Biochemist: A methionine on a helix of the target, the quinol monooxygenase YgiN from Bacteroidota, lies between the two helices of this minibinder.

The target is MQSTNNISLTAEIKILPGFEKEVLASAEMVWIATRKEIGCEAFLFNMKKEEPHVIVFFEVFKSQADFDAHVGFDHTVTFINFLKGKVVGDGPSLTFLNQYKD

The starting binder is MSEREREKERELERVKKQRAAMVEVLPEDKEVFARAVRSGDVTDPESIRELNQLLDAFVREIEKLDERFEEVRRRN

Co-folded model of the target and the binder:
């Protein structure tokens, strides 16, 4: 199973009660930076319609190397550390996708 | 120009472009933080410190890109 270039995924963040506003603030801050990474093609910030405490980021990176760079940026690492104790599983739940059509 | 020289030039341009993008968004991130504190959305002192650490991470990323630029520029 092989993507030609793009790394496509969703990141789901289920916010624990009482942490909604601070997690949303931190998520907005990281979204602002990530959508401008040279290797980022898309970084869409969504909430589930029927579960408004659940963030879903839809993410597309130009290559595996670009995704690896994203994971290593200080803003990403700091955001992930911020989530500890505030969200289910202490971080995002990732689902990697194969792009069917673009 | 050799393939190695072209690769070096592409890397320098990529680093410069990434740095410019990070600098461009920093004021927007500072405003998100300031608004969250000012509105009372985030009041816990530890949470405020942690969000400020995220702003510091953006600054650190810019500094690392400056270092990377110089590292690549100085290669034979």
């Amino acid at each position: 199973m092989q993507s030609t270039n793009n790394i496509s995924l969703t990141a789901e963040i289920k916010i624990l009660p009482g942490f909604e506003k601070e997690v949303l603030a931190s998520a907005e801050m990281v979204w602002i930076a990530t959508r401008k990474e040279i290797g980022c093609e898309a970084f869409l910030f969504n909430m589930k319609k029927e579960e408004p405490h659940v963030i879903v980021f839809f993410e597309v990176f130009k290559s595996q190397a670009d995704f690896d760079a994203h994971v290593g940026f200080d803003h990403t690492v700091t955001f992930i550390n911020f989530l500890k104790g505030k969200v289910v599983g202490d971080g995002p739940s990732l689902t990697f996708l194969n792009q069917y059509k673009d | 120009m050799s393939e190695r020289e072209r690769e070096k030039e592409r890397e320098l341009e990529r680093v410069k472009k990434q740095r410019a993008a990070m600098v461009e968004v920093l004021p927007e991130d500072k405003e998100v933080f300031a608004r969250a504190v000012r509105s009372g959305d985030v009041t816990d002192p530890e949470s405020i410190r942690e969000l400020n650490q995220l702003l510091d991470a953006f600054v650190r990323e810019i500094e690392k890109l400056d270092e990377r630029f110089e590292e690549v520029r100085r290669r034979n």

Structural biologist: That is target Met29, surrounded by binder Asp29, Val32, Phe33, Leu54, Leu55 and Phe58. All structures and outcomes here come from prediction, with no binding measured.

Biochemist: What happens with binder Met22 to Asp in helix 1, plus Ala57 to Leu in helix 2?

Structural biologist: Predicted affinity decreases sharply, and no reliable complex emerges. Met22 lay against target Glu37, and Ala57 against target Asp74 and Thr78. Charge repulsion or crowding could be responsible.

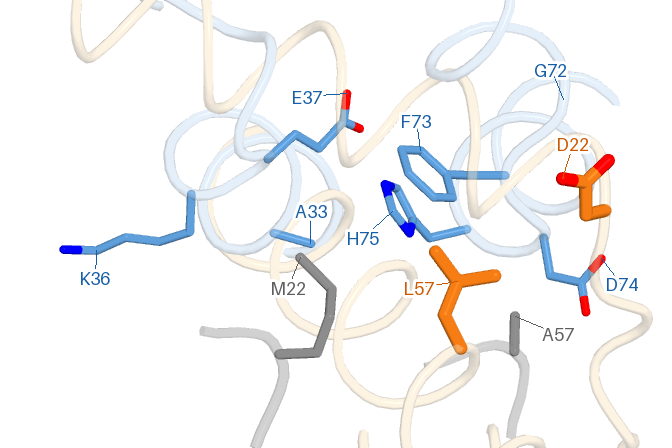
Met22 to Asp and Ala57 to Leu, overlaid on the baseline pose near target Glu37 and Asp74, with old side chains gray, new ones orange and target residues blue. Only one of the repeated predictions is pictured each time, with dashes for its possible hydrogen bonds; the text goes by what most predictions agree on, which may be fewer bonds.

Biochemist: And Glu9 to Leu, early in helix 1?

Structural biologist: It underperforms badly in silico, with no dependable placement. Glu9 has no consistent target contact, so the interface doesn't explain this.

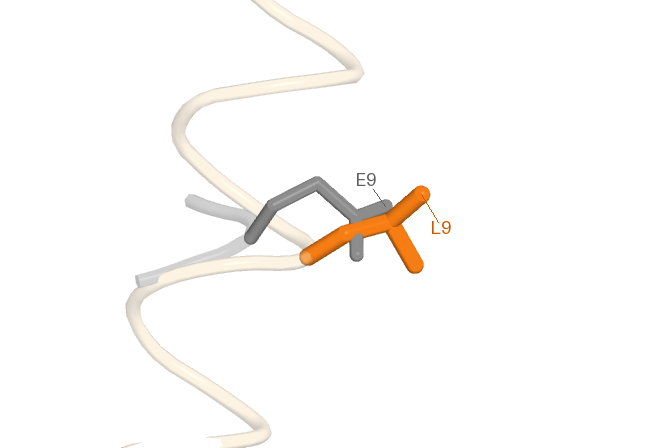
Glu9 to Leu, overlaid on the baseline pose, with no target residue nearby.

Biochemist: Phe58 to Tyr, in helix 2?

Structural biologist: It is predicted to be harmless, but no improvement. Both rings touch target Ala33 and His75, and tyrosine trades packing against target Met29 for a hydrogen bond to its backbone. Elsewhere, gains and losses may cancel. Phe58 stays.

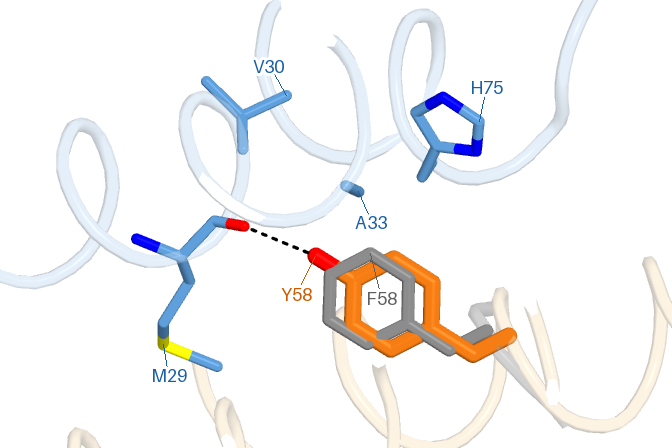
Phe58 to Tyr beside target Met29, Ala33 and His75.

Biochemist: What about Leu51 to Tyr, on the same helix?

Structural biologist: The predicted effect is strongly negative, leaving the binding mode uncertain. Leucine rests against target Ser26 and Phe82, where a rigid ring may not fit.

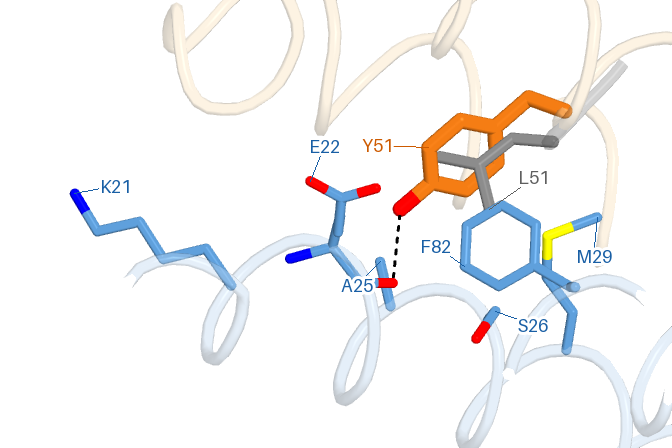
Leu51 to Tyr near target Ser26 and Phe82.

Biochemist: Arg14 to Pro with Glu61 to Gly, one in each helix?

Structural biologist: That variant is a far poorer predicted binder. Arg14 touched target Ile38 and formed a salt bridge with target Asp66; proline only grazes Ile38. Glycine gives up Glu61's contact with target Phe73 and its hydrogen bond to the target Asp74 backbone. Both newcomers also tend to destabilize helices, and their effects can't be separated.

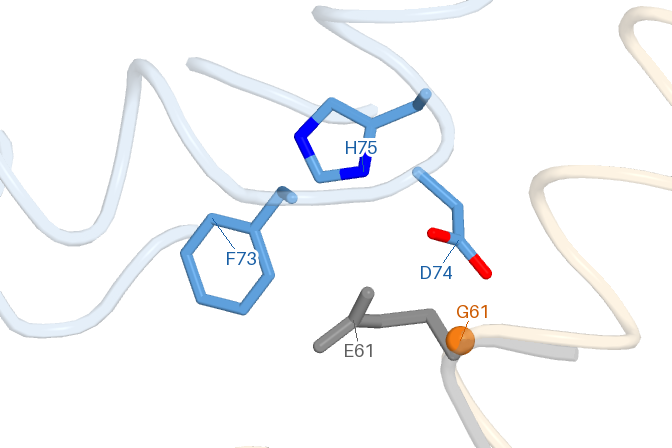
Glu61 to Gly beside target Phe73, Asp74 and His75.

Biochemist: How does Val25 to Tyr fare, in helix 1?

Structural biologist: It underperforms by a wide margin in silico. Valine touches target Ile32 and Lys36, while tyrosine keeps only Lys36. A compact side chain seems to fit better.

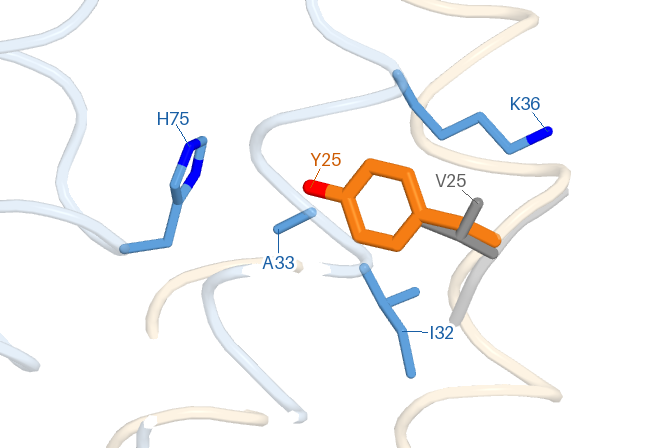
Val25 to Tyr near target Ile32 and Lys36.

Biochemist: And Asp41 to Val, in the connecting loop?

Structural biologist: Predicted affinity decreases steeply. Valine still touches target Lys21 but cannot keep aspartate's salt bridge to it. New packing nearby apparently doesn't compensate.

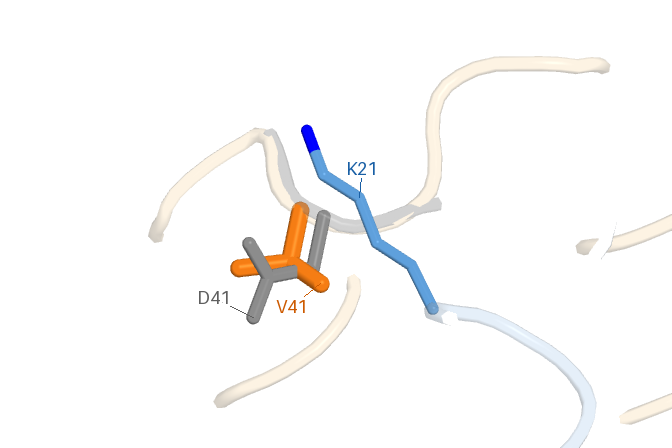
Asp41 to Val beside target Lys21.

Biochemist: Gln18 to Glu, in helix 1?

Structural biologist: It is predicted to be very harmful, and the complex becomes uncertain. Glutamine lies against target Glu37 and Ile38 and hydrogen-bonds to the Ile38 backbone. Glutamate lacks the amide hydrogen donor and would bring negative charge near Glu37; either could matter.

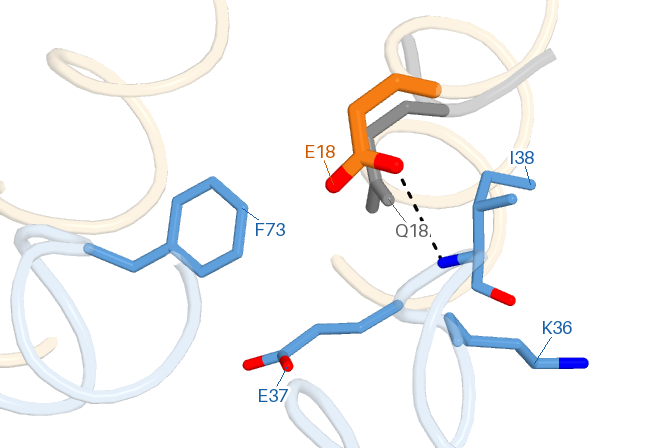
Gln18 to Glu near target Glu37 and Ile38.

Biochemist: Val32 to Pro, further along that helix?

Structural biologist: The predicted effect is severely negative, with no trustworthy arrangement. Valine sits against target Glu28 and Met29. Proline, lacking a backbone amide hydrogen, probably distorts the helix there.

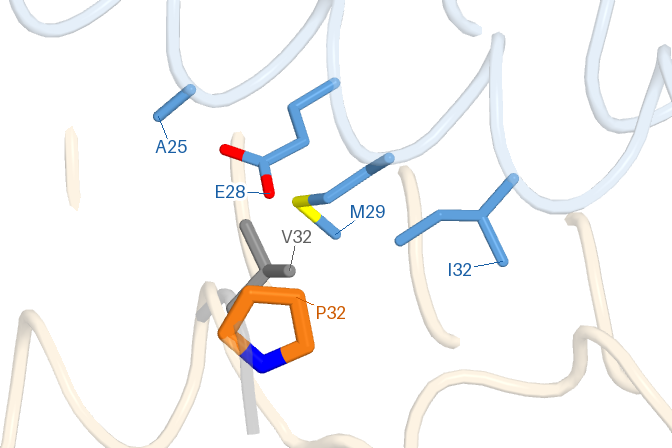
Val32 to Pro, overlaid on the baseline pose near target Glu28 and Met29.

Biochemist: What about Ala21 to Arg, also in helix 1?

Structural biologist: It outperforms the baseline in silico and replaces it. Alanine touched only target Lys36; arginine also reaches target Ile38. Binder Glu24 gains a salt bridge to Lys36, though binder Phe33 leaves target Met29. The longer reach plausibly helps.

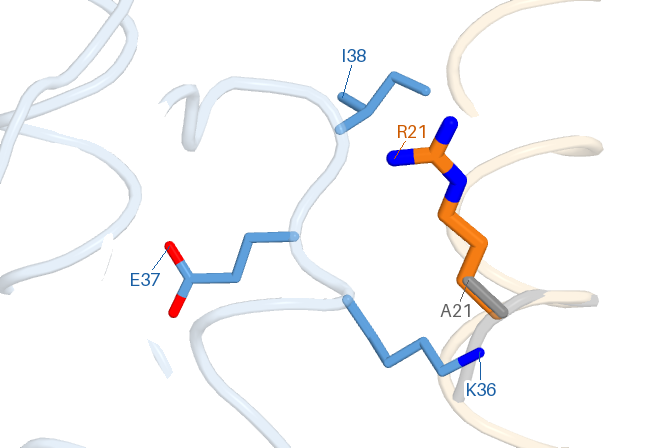
Ala21 to Arg beside target Lys36, Glu37 and Ile38.

Biochemist: Then Arg21 to Trp, with Glu50 to Trp in helix 2?

Structural biologist: Predicted affinity decreases greatly. Trp21 leaves target Ile38 and spreads over target Ala33, Lys36, Glu37, Phe73 and His75. Trp50 touches target Asn81 and Phe82 but loses the salt bridge to target Lys86. Either could be at fault, and wider contact alone is no guarantee.

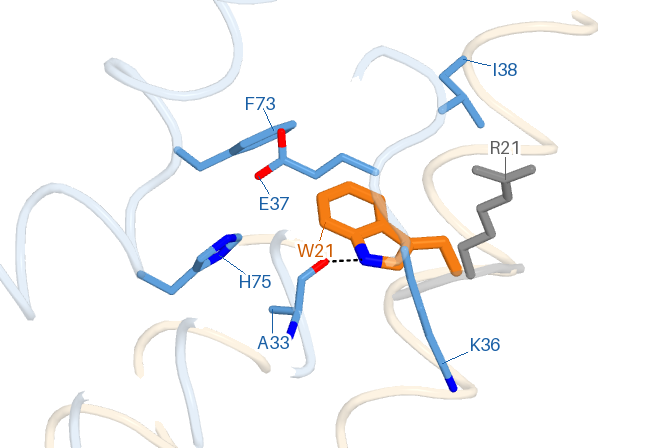
Arg21 to Trp among target Ala33, Lys36, Glu37, Phe73 and His75.

Biochemist: Val25 to Pro?

Structural biologist: It is a much poorer predicted binder, with no convincing docking. In this baseline, valine touches target Ile32, Ala33 and Lys36. Proline is compact but likely disrupts the helix, so small size isn't enough.

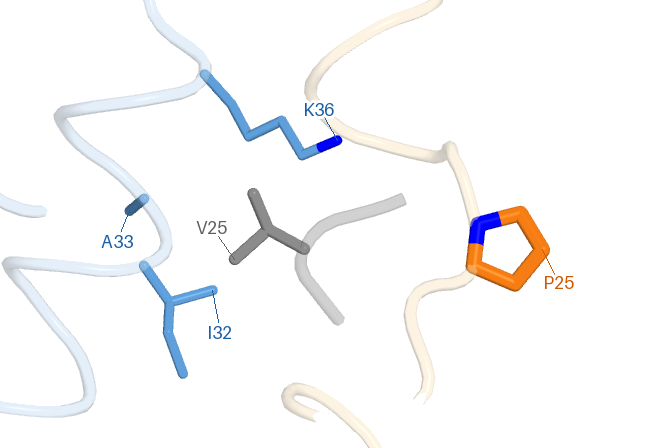
Val25 to Pro, overlaid on the baseline pose near target Ile32, Ala33 and Lys36.

Biochemist: Glu50 to Asn together with Glu61 to Asp, both in helix 2?

Structural biologist: The predicted effect is neutral, so the baseline stands. Asn50 still touches target Phe82, shedding both a like-charge clash with target Glu22 and the salt bridge to target Lys86. Asp61 keeps its hydrogen bond to the target Asp74 backbone and adds bonds to target His75.

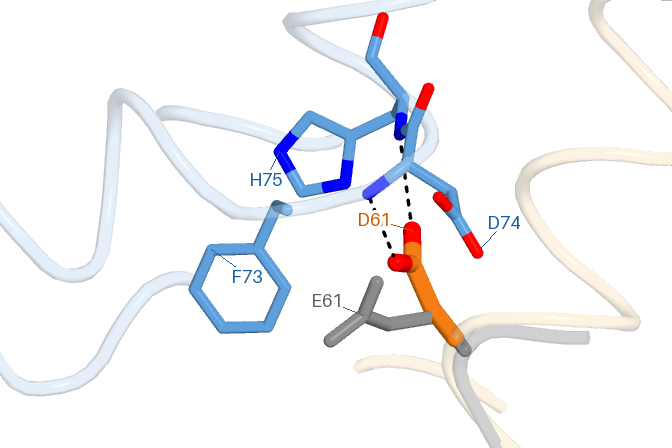
Glu61 to Asp, in the paired variant, beside target Phe73, Asp74 and His75.

Biochemist: And Glu61 to Asp alone?

Structural biologist: Predicted affinity increases, making this the baseline. The shorter side chain again bonds to the backbone and side chain of target His75, which seems to outweigh its closeness to the negative target Asp74. Asn50 therefore appears to have cancelled this gain, perhaps by losing the salt bridge.

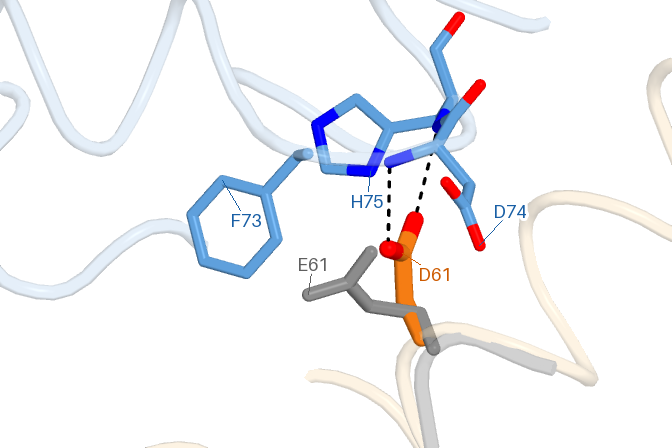
Glu61 to Asp alone, beside target Phe73, Asp74 and His75.

Biochemist: Arg14 to Ile with Ala57 to Glu?

Structural biologist: The pair is predicted to be harmful. Isoleucine loses the salt bridge to target Asp66 and only brushes target Ile38. Glu57 adds contact with target His75 but puts negative charge beside target Asp74, whose salt bridge with binder Arg60 disappears. Neither substitution can be singled out.

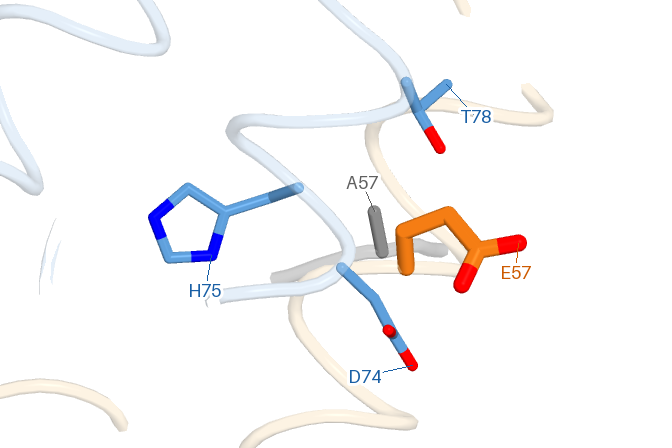
Ala57 to Glu near target Asp74, His75 and Thr78.

Biochemist: Met22 to Phe with Asp29 to His, both in helix 1?

Structural biologist: This variant is a better predicted binder, and both substitutions are kept. Methionine only skimmed target Glu37 and His75 in this baseline; phenylalanine settles against both, plus target Lys36 and Phe73. His29 loses aspartate's contact with target Ile32 but stays against target Met29 and hydrogen-bonds to its backbone. Either or both may supply the gain.

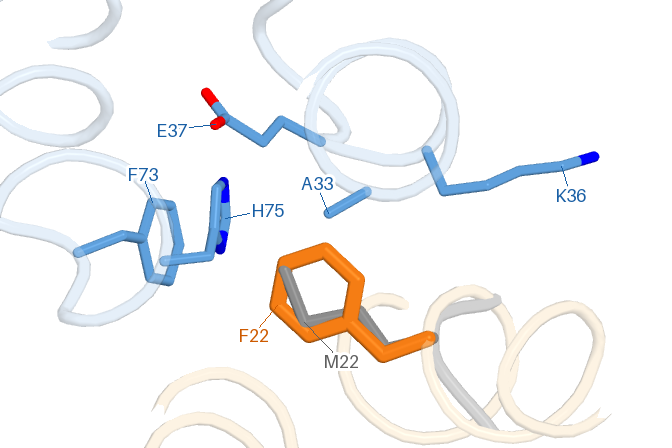
Met22 to Phe among target Lys36, Glu37, Phe73 and His75.

Biochemist: Which design is best overall?

Structural biologist: That one, carrying Arg21, Phe22, His29 and Asp61. It far outperforms the start in silico, with a confidently predicted interface.

Its sequence is MSEREREKERELERVKKQRARFVEVLPEHKEVFARAVRSGDVTDPESIRELNQLLDAFVRDIEKLDERFEEVRRRN

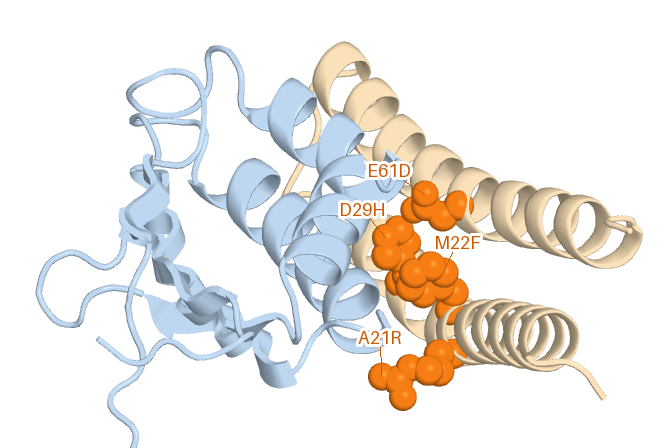
The final complex, with the target pale blue, the binder pale orange and substituted side chains as orange spheres.

Biochemist: So what does this target want from a binder?

Structural biologist: The predictions favor a nonpolar core, with binder Val25, Val32, Leu51, Leu54 and Phe58 covering the target helix around Met29 and the nearby His75 and Phe82. Around target Lys36 to Ile38, they favor a neutral amide at binder position 18 and arginine at 21. Phe22 and His29 are favored as a pair, and a short aspartate at 61 suits the target's Asp74 and His75 backbone.

At the edges, the favored design matches charges: binder Arg14 with target Asp66, binder Asp41 with target Lys21, binder Glu50 with target Lys86, and binder Arg60 and Lys64 with target Asp74. The predictions argue against helical prolines, tyrosine at binder positions 25 or 51, removing the charge at 41, and adding an acid near target Glu37. More tentatively, since it was changed only in pairs, binder position 57 is best left small.